Minibinder variants against RecJ from Micrococcales

The target is the recombinase RecJ from Micrococcales, and the sequence used here may be a single domain of it. The site centers on an exposed, largely hydrophobic loop and the helices on either side of it, and extends across a cluster of charged residues toward the N-terminal region.

Target sequence: MYAIIIEAPDAPGLAERLRSLPALTEGAVLESPSSGRLSAVLAEPGPAIDVALEALRTPGVSVGVGISSGGPDDAGYASAYARAAVQRCTPAPSAGRAAFRNVFVEAADPALADAATGLARLLARLVGMRTEAEWRVVDLLVPGVRGQHRAVGEALGISPQAVSKALIRTGWHEQSEGRSGLVEIMRRLNNS

Starting minibinder, 63 residues: MSIIEFLREHYRERISSKGASEESEEILDRLFKAFERQNPELSEEFKKLRKEIKELIREVMAR

Predicted structure:
């Protein structure tokens, strides 16, 4: 099981945004146990990463990820790890500022959890450093659709070349590949 | 999965999660018209999709 704990200055506003993610419309419940905190427990690592990264694009947000399996209370152990992880966080002070410690991953294997944390932080840096203009491009891109740069450019009133440059500057492809790597590490943590 | 199904799935989710505005309606209308021009064999499918998305945007804005 993969537990996520999110601390945010505007938890209600963030919860509204997160509840429409596929991860949270397909059987996972986003809970608000206290002011400024959100939590969820998910069965799959990809959905867990997607919730975490959507949260981390907002300044002042911290995310702890906890991973545990193989017991009658694996959700409870995962939640305990997530609580420990979020306690270690320091959120980004503002948009466009690097935050080295706004996400942690905790699990029984500390070395592999540290590797997951390192990759999670690289991904969080990508989504936290994007400008509003860059987000307008990235948010329109649909995975698996070929030839979309021209259409996206027409929609935004920019050239296809400007769309392509925004993808390079934002690391959109690198984020996709890095996400796949983090999924694999987290799956191994769940099996350890 | 067809281009129509990829776009339907993606933009229905995005509108539901992030809300909608008159600006986002205009941007998406231009986007789907641009996709229609690039895929003239799918013109009727894109017209249907554009109508479906406009209806969803207006439903969300009325909440």
């Amino acid at each position: 099981m993969y537990a996520i704990i999110i601390e945010a200055p505007d938890a209600p506003g963030l919860a509204e945004r997160l509840r429409s993610l596929p991860a949270l419309t397909e059987g996972a419940v986003l809970e608000s146990p206290s002011s400024g905190r959100l939590s969820a427990v998910l069965a799959e690592p990809g959905p867990a990463i997607d919730v975490a990264l959507e949260a981390l694009r907002t300044p002042g947000v911290s995310v702890g990820v906890g991973i545990s399996s193989g017991g009658p209370d694996d959700a409870g152990y995962a939640s305990a790890y997530a609580r420990a992880a979020v306690q270690r966080c320091t959120p980004a002070p503002s948009a466009g500022r690097a935050a080295f410690r706004n996400v942690f991953v905790e699990a029984a294997d500390p070395a592999l959890a540290d590797a997951a944390t390192g990759l999670a932080r690289l991904l969080a840096r990508l989504v936290g450093m994007r400008t509003e203009a860059e987000w307008r491009v990235v948010d329109l891109l649909v995975p698996g659709v070929r030839g979309q740069h021209r259409a996206v450019g027409e929609a935004l009133g920019i050239s296809p070349q400007a769309v392509s440059k925004a993808l390079i500057r934002t690391g959109w492809h690198e984020q996709s590949e890095g996400r796949s790597g983090l999924v694999e590490i987290m799956r191994r943590l769940n099996n350890s | 999965m067809s281009i129509i199904e990829f776009l339907r799935e993606h933009y229905r989710e995005r509108i539901s999660s992030k809300g909608a505005s008159e600006e986002s309606e205009e941007i998406l209308d231009r986007l789907f018209k641009a996709f229609e021009r690039q895929n003239p064999e799918l013109s009727e499918e894109f017209k249907k999709l554009r109508k479906e998305i406009k209806e969803l945007i207006r439903e969300v804005m009325a909440r």

All structures and outcomes described here come from computed models of the complex, and none is measured.

In the starting design, helix 1 of the binder runs from target V145 and V142, past L140 and D139, to S20 and P22. Helix 2 lies mainly along the target helix that carries A151, V152, E154 and A155. Mutations always refer to the binder. Each mutant is built on and compared with the current lead, which at first is the starting design.

A34N replaces a helix 2 alanine that sits against target A151 and E154. The mutant comes out far behind in the prediction, and the model cannot place it on the target with confidence. There is probably too little room between the two helices for a larger, polar side chain.

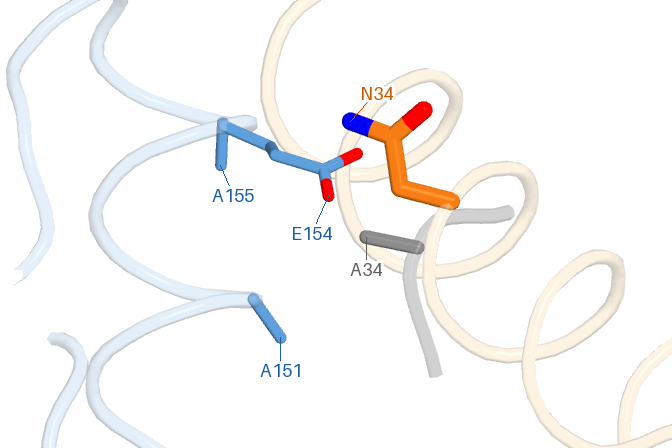
A34N is overlaid on the starting pose, with the old side chain in gray, the new one in orange, and target A151, E154 and A155 in blue. The close-ups each come from a single predicted structure, whose polar contacts are dashed; the text follows the consensus of the predictions, so the two can differ.

F6Q/K18N changes two residues of helix 1. F6 rests on target V145, while K18 forms a salt bridge with target D139 but lies near the positive charge of target R57. The pair is predicted to bind much more tightly and becomes the current lead. Q6 still touches target V145, N18 hydrogen-bonds to target D139, and binder R14 gains a salt bridge with target E54. Relief of charge repulsion is a plausible reason, although the effects of the two mutations cannot be separated.

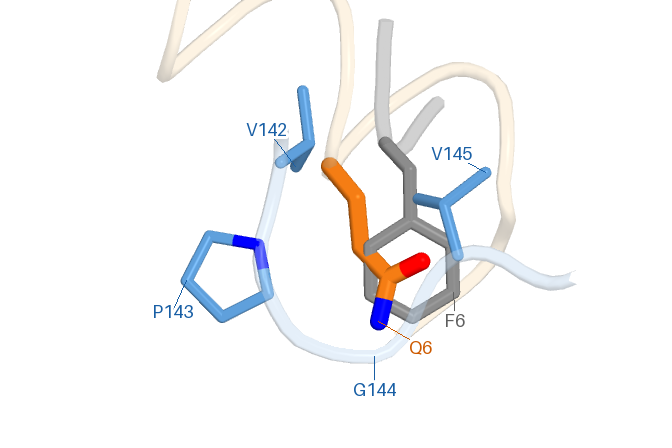
F6Q is shown beside target V142, P143, G144 and V145.

I3W puts a large aromatic residue in place of an isoleucine that touches target V145. Predicted binding is about the same, so I3 stays. The tryptophan also meets target V145, where binder L7 gains a contact and Q6 loses one, and binder Q38 reaches target R150. The extra bulk seems to rearrange contacts with no net benefit.

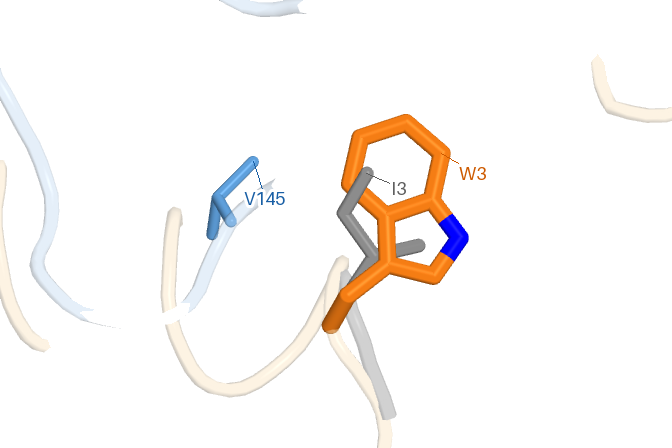
I3W is shown with target V145.

Q6L/L28I alters the glutamine lying on target V145 and a helix 2 leucine that only grazes target L140. The calculation has no clear preference, and the current lead stands. L6 keeps the contact with target V145, while I28 has no consistent partner. Position 6 appears able to make its contact with either a polar or a nonpolar side chain.

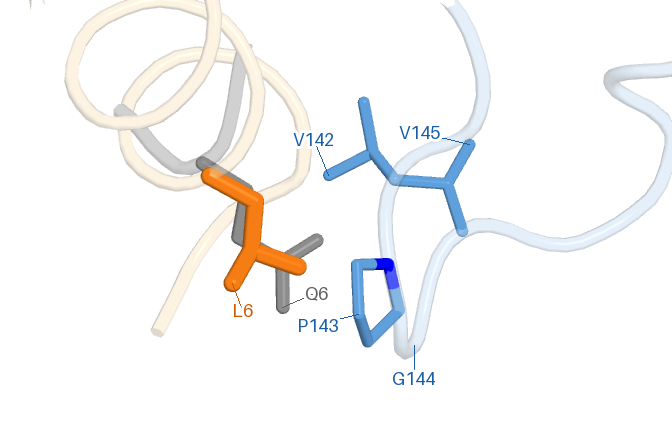
Q6L is shown beside the target loop from V142 to V145.

E13N/E23I replaces two glutamates. E13 lies against target L21 and P22, and E23 has no lasting contact with the target. This mutant is strongly disfavored by the calculation. N13 keeps target P22 but loses L21, and I23 now touches target L140. The shorter reach at position 13 or the loss of two negative charges could be responsible, but neither mutation is tested alone.

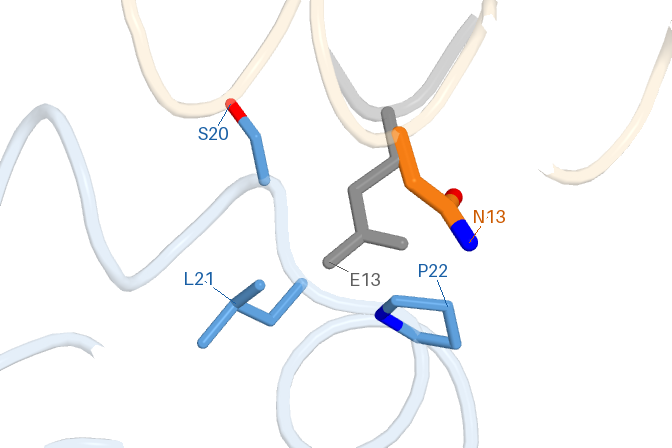
E13N is shown with target S20, L21 and P22.

L31D substitutes aspartate for a helix 2 leucine nestled among target A151, V152 and A155. It is predicted to weaken binding greatly, and no reliable binding pose emerges. The likely cause is that a carboxylate must shed water to sit on this nonpolar patch, which offers it no compensating charge.

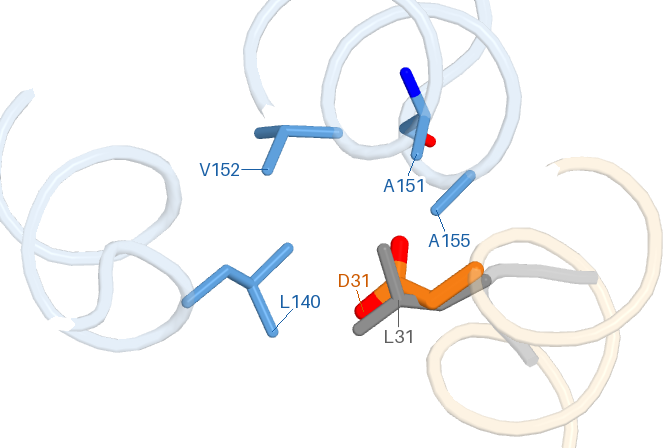
L31D is overlaid on the current lead's pose, with target L140, A151, V152 and A155.

Y11R exchanges a tyrosine that lies on target L140 and V142 and also hydrogen-bonds to the backbone of L140. The change is predicted to be very harmful, leaving the binder's placement uncertain. A flexible, charged arginine presumably cannot reproduce a flat ring that covers hydrophobic side chains while holding a hydroxyl in position.

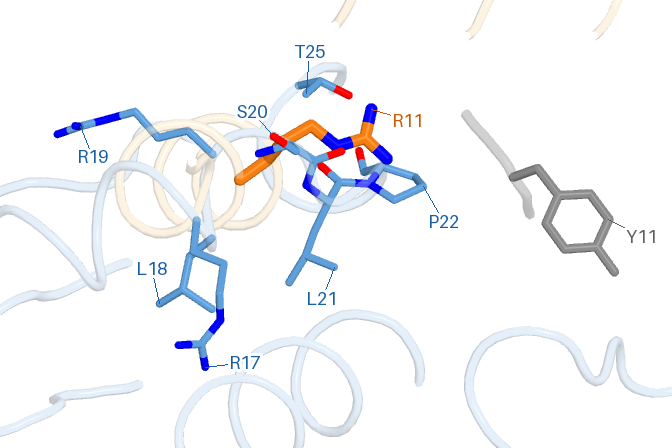
Y11R is overlaid on the current lead's pose, with target R17 through P22 and T25.

L28Y places an aromatic ring where the leucine just brushes target L140. It comes out ahead in the prediction and joins F6Q/K18N in the current lead. Y28 settles against target L140, while binder I27 gives up its own contact with that residue. Tyrosine probably spans a gap that leucine and isoleucine are too short to fill.

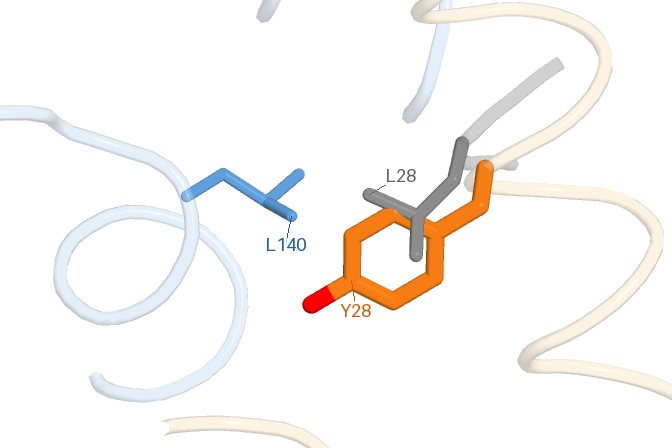
L28Y is shown with target L140.

R14L/I27E changes one residue in each helix. R14 forms salt bridges with target E54 and D139, close to the like charge of target R57, and I27 rests on target A155 and L156. The mutant is predicted to bind far more weakly. L14 touches target D139 but forms neither bridge, and E27 trades target L156 for a salt bridge with target R136. The binder also shifts, so that Q6, H10 and Y11 each lose a contact with the target loop. Either mutation could contribute, and the new charge pair apparently does not cover the losses.

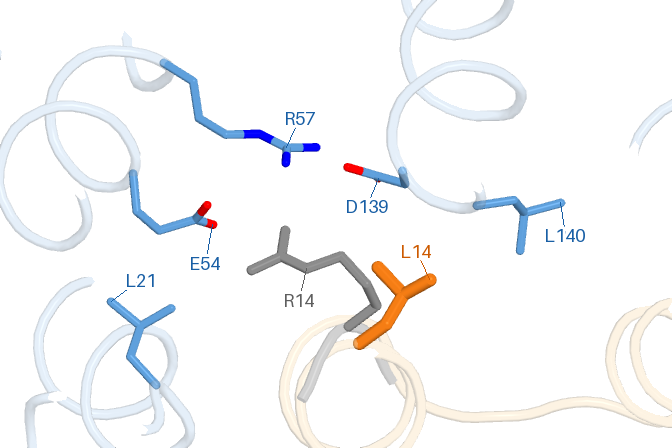
R14L is shown with target L21, E54, R57, D139 and L140.

S16L enlarges a helix 1 serine that makes only glancing contact with target S20. It is predicted to be harmless but brings no gain, and is not kept. L16 hydrogen-bonds to target S20 through its backbone, which suggests that the added side chain has little to do at the interface.

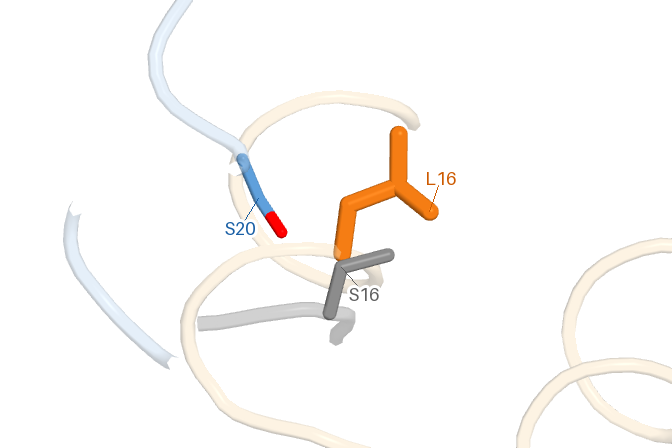
S16L is shown with target S20.

R14M/R30E replaces two arginines. R14 bridges target E54 and D139, and R30 lies on target A155 and hydrogen-bonds to its backbone. The pair falls far behind in the prediction. M14 and E30 still touch target D139 and A155 respectively, and binder H10 gains a contact with target L141, but the salt bridges and the hydrogen bond are gone. Losing these polar interactions is the likely cost, though the share of each position is unknown.

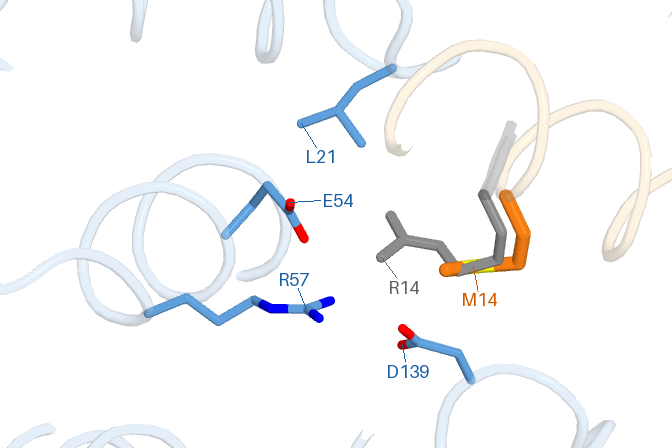
R14M is shown with target L21, E54, R57 and D139.

S17V swaps a serine that, in the current lead, hydrogen-bonds to the backbone of the target's R17. The mutation is predicted to strengthen binding and is carried forward. The valine gives up that bond and tucks in among target R17, S20, L21 and E54. Filling this recess with a small nonpolar group is probably worth more than a hydrogen bond for which water can compete.

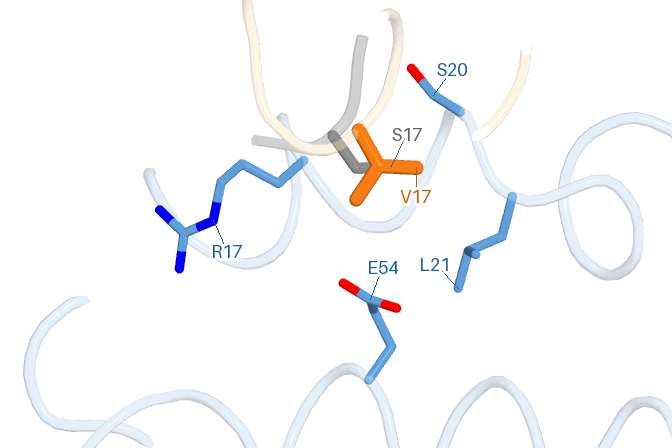
S17V is shown with target R17, S20, L21 and E54.

I3L changes the branching of the side chain that meets target V145. The mutant comes out level in the prediction, so I3 is retained. L3 makes the same contact, and binder E23 picks up a salt bridge with target R136 to no evident effect. Together with I3W, this suggests that position 3 accepts hydrophobic residues of quite different shapes.

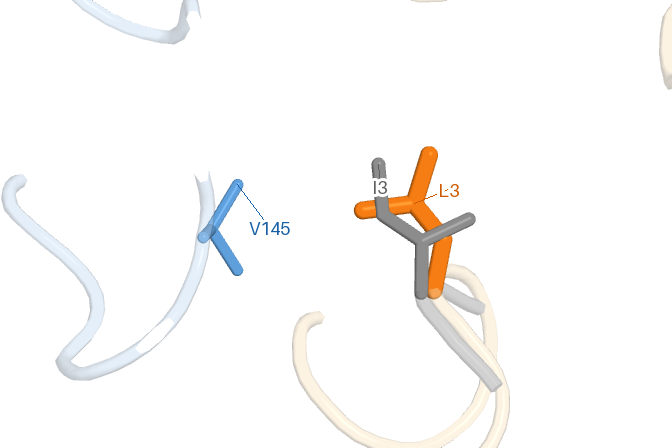
I3L is shown with target V145.

R14W/N18I alters both the arginine that pairs with target E54 and D139 and the asparagine that hydrogen-bonds to target D139. The calculation disfavors it heavily. W14 lies against target L21 and D50, and I18 touches target D139 without a hydrogen bond. Binder S16 and I27 gain contacts with target S20 and L140 respectively, while binder V17 loses target R17. The added hydrophobic contact seems a poor substitute for polar partners to the two carboxylates.

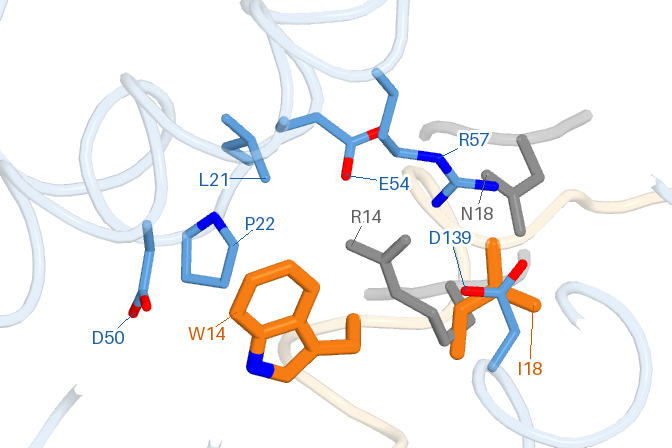
R14W/N18I is shown with target L21, P22, D50, E54, R57 and D139.

L7S shortens a leucine that lies across target V142 and V145. Predicted binding is essentially unchanged, and the current lead keeps L7. The serine only skims target V142, but binder H10 gains contacts with target L141 and P143, and binder E13 comes near the like charge of target E54. The histidine may make up for the lost packing, though the contacts do not clearly explain the result.

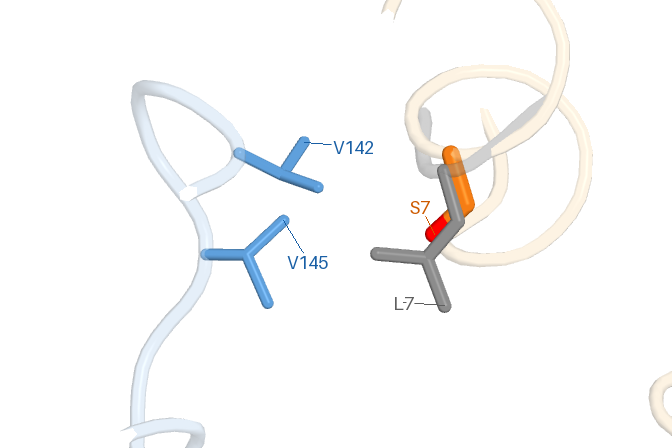
L7S is shown with target V142 and V145.

R14Y/R63K changes the arginine bridging target E54 and D139, along with the binder's C-terminal residue, which has no regular contact with the target. The mutant is predicted to bind much more weakly. Y14 hydrogen-bonds to target D139, but both salt bridges are lost, as is the bond from binder N18 to that aspartate. K63 keeps its charge and finds no partner, so position 14 is the likelier cause. Like leucine, methionine and tryptophan, tyrosine lacks the positive charge this spot appears to need.

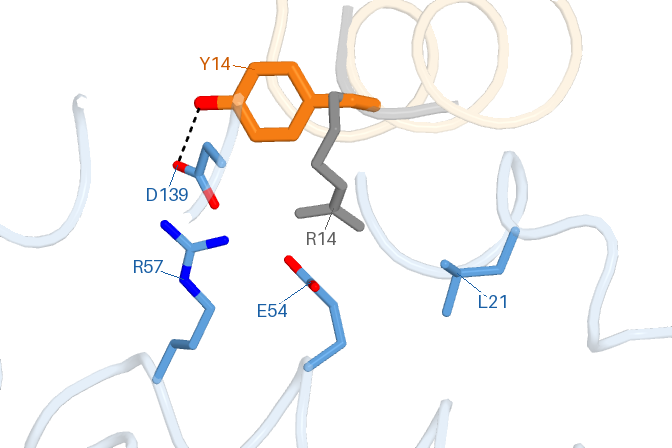
R14Y is shown with target L21, E54, R57 and D139.

R63H changes only that terminal arginine, which lies outside the interface. It is predicted to be harmless, with no advantage, and is not adopted. H63 likewise forms no stable contact. The tolerance here supports the inference that R14Y accounts for the previous result.

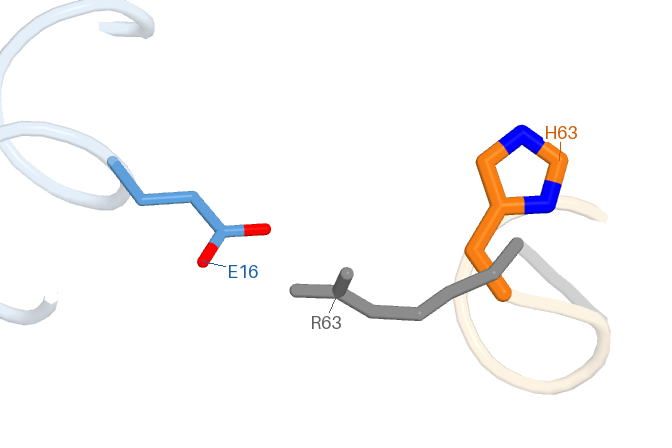
R63H is shown with target E16.

The best design overall carries F6Q/S17V/K18N/L28Y. It is predicted to bind far more tightly than the starting design, and its interface is modelled with confidence.

Final sequence: MSIIEQLREHYRERISVNGASEESEEIYDRLFKAFERQNPELSEEFKKLRKEIKELIREVMAR

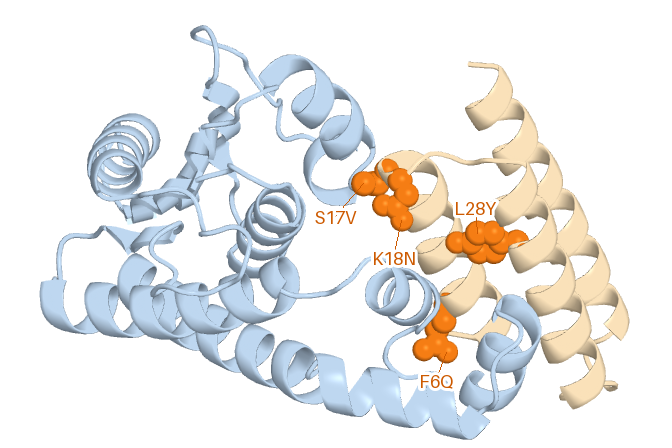
The final complex is shown with the target in pale blue, the binder in pale orange, and the side chains that differ from the start as orange spheres.

On helix 1, the predictions favor a tyrosine at position 11 that covers target L140 and V142 and bonds to the backbone, alongside the backbone hydrogen bonds made by binder H10. At the target's charged cluster they favor arginine at position 14, bridging target E54 and D139. Every mutant lacking it falls far behind, although each also carries a second mutation. A neutral hydrogen-bonding residue at position 18 appears to suit the neighborhood of target R57, with the caveat that K18N is seen only together with F6Q. At position 17 the preference is for a small hydrophobic residue, valine, against target S20 and L21.

On helix 2, the predictions favor a nonpolar face, with a ring at position 28 long enough to reach target L140, leucine at 31 on target A151, V152 and A155, and a small alanine at 34. Binder positions 3, 6, 7, 16 and 63 tolerate the substitutions tried. E13, E23, I27 and R30 of the binder are safest left alone, though the evidence comes only from double mutants. The changes the calculations most clearly argue against are a charge at position 11 or 31, a larger polar residue at 34, and an uncharged residue at 14.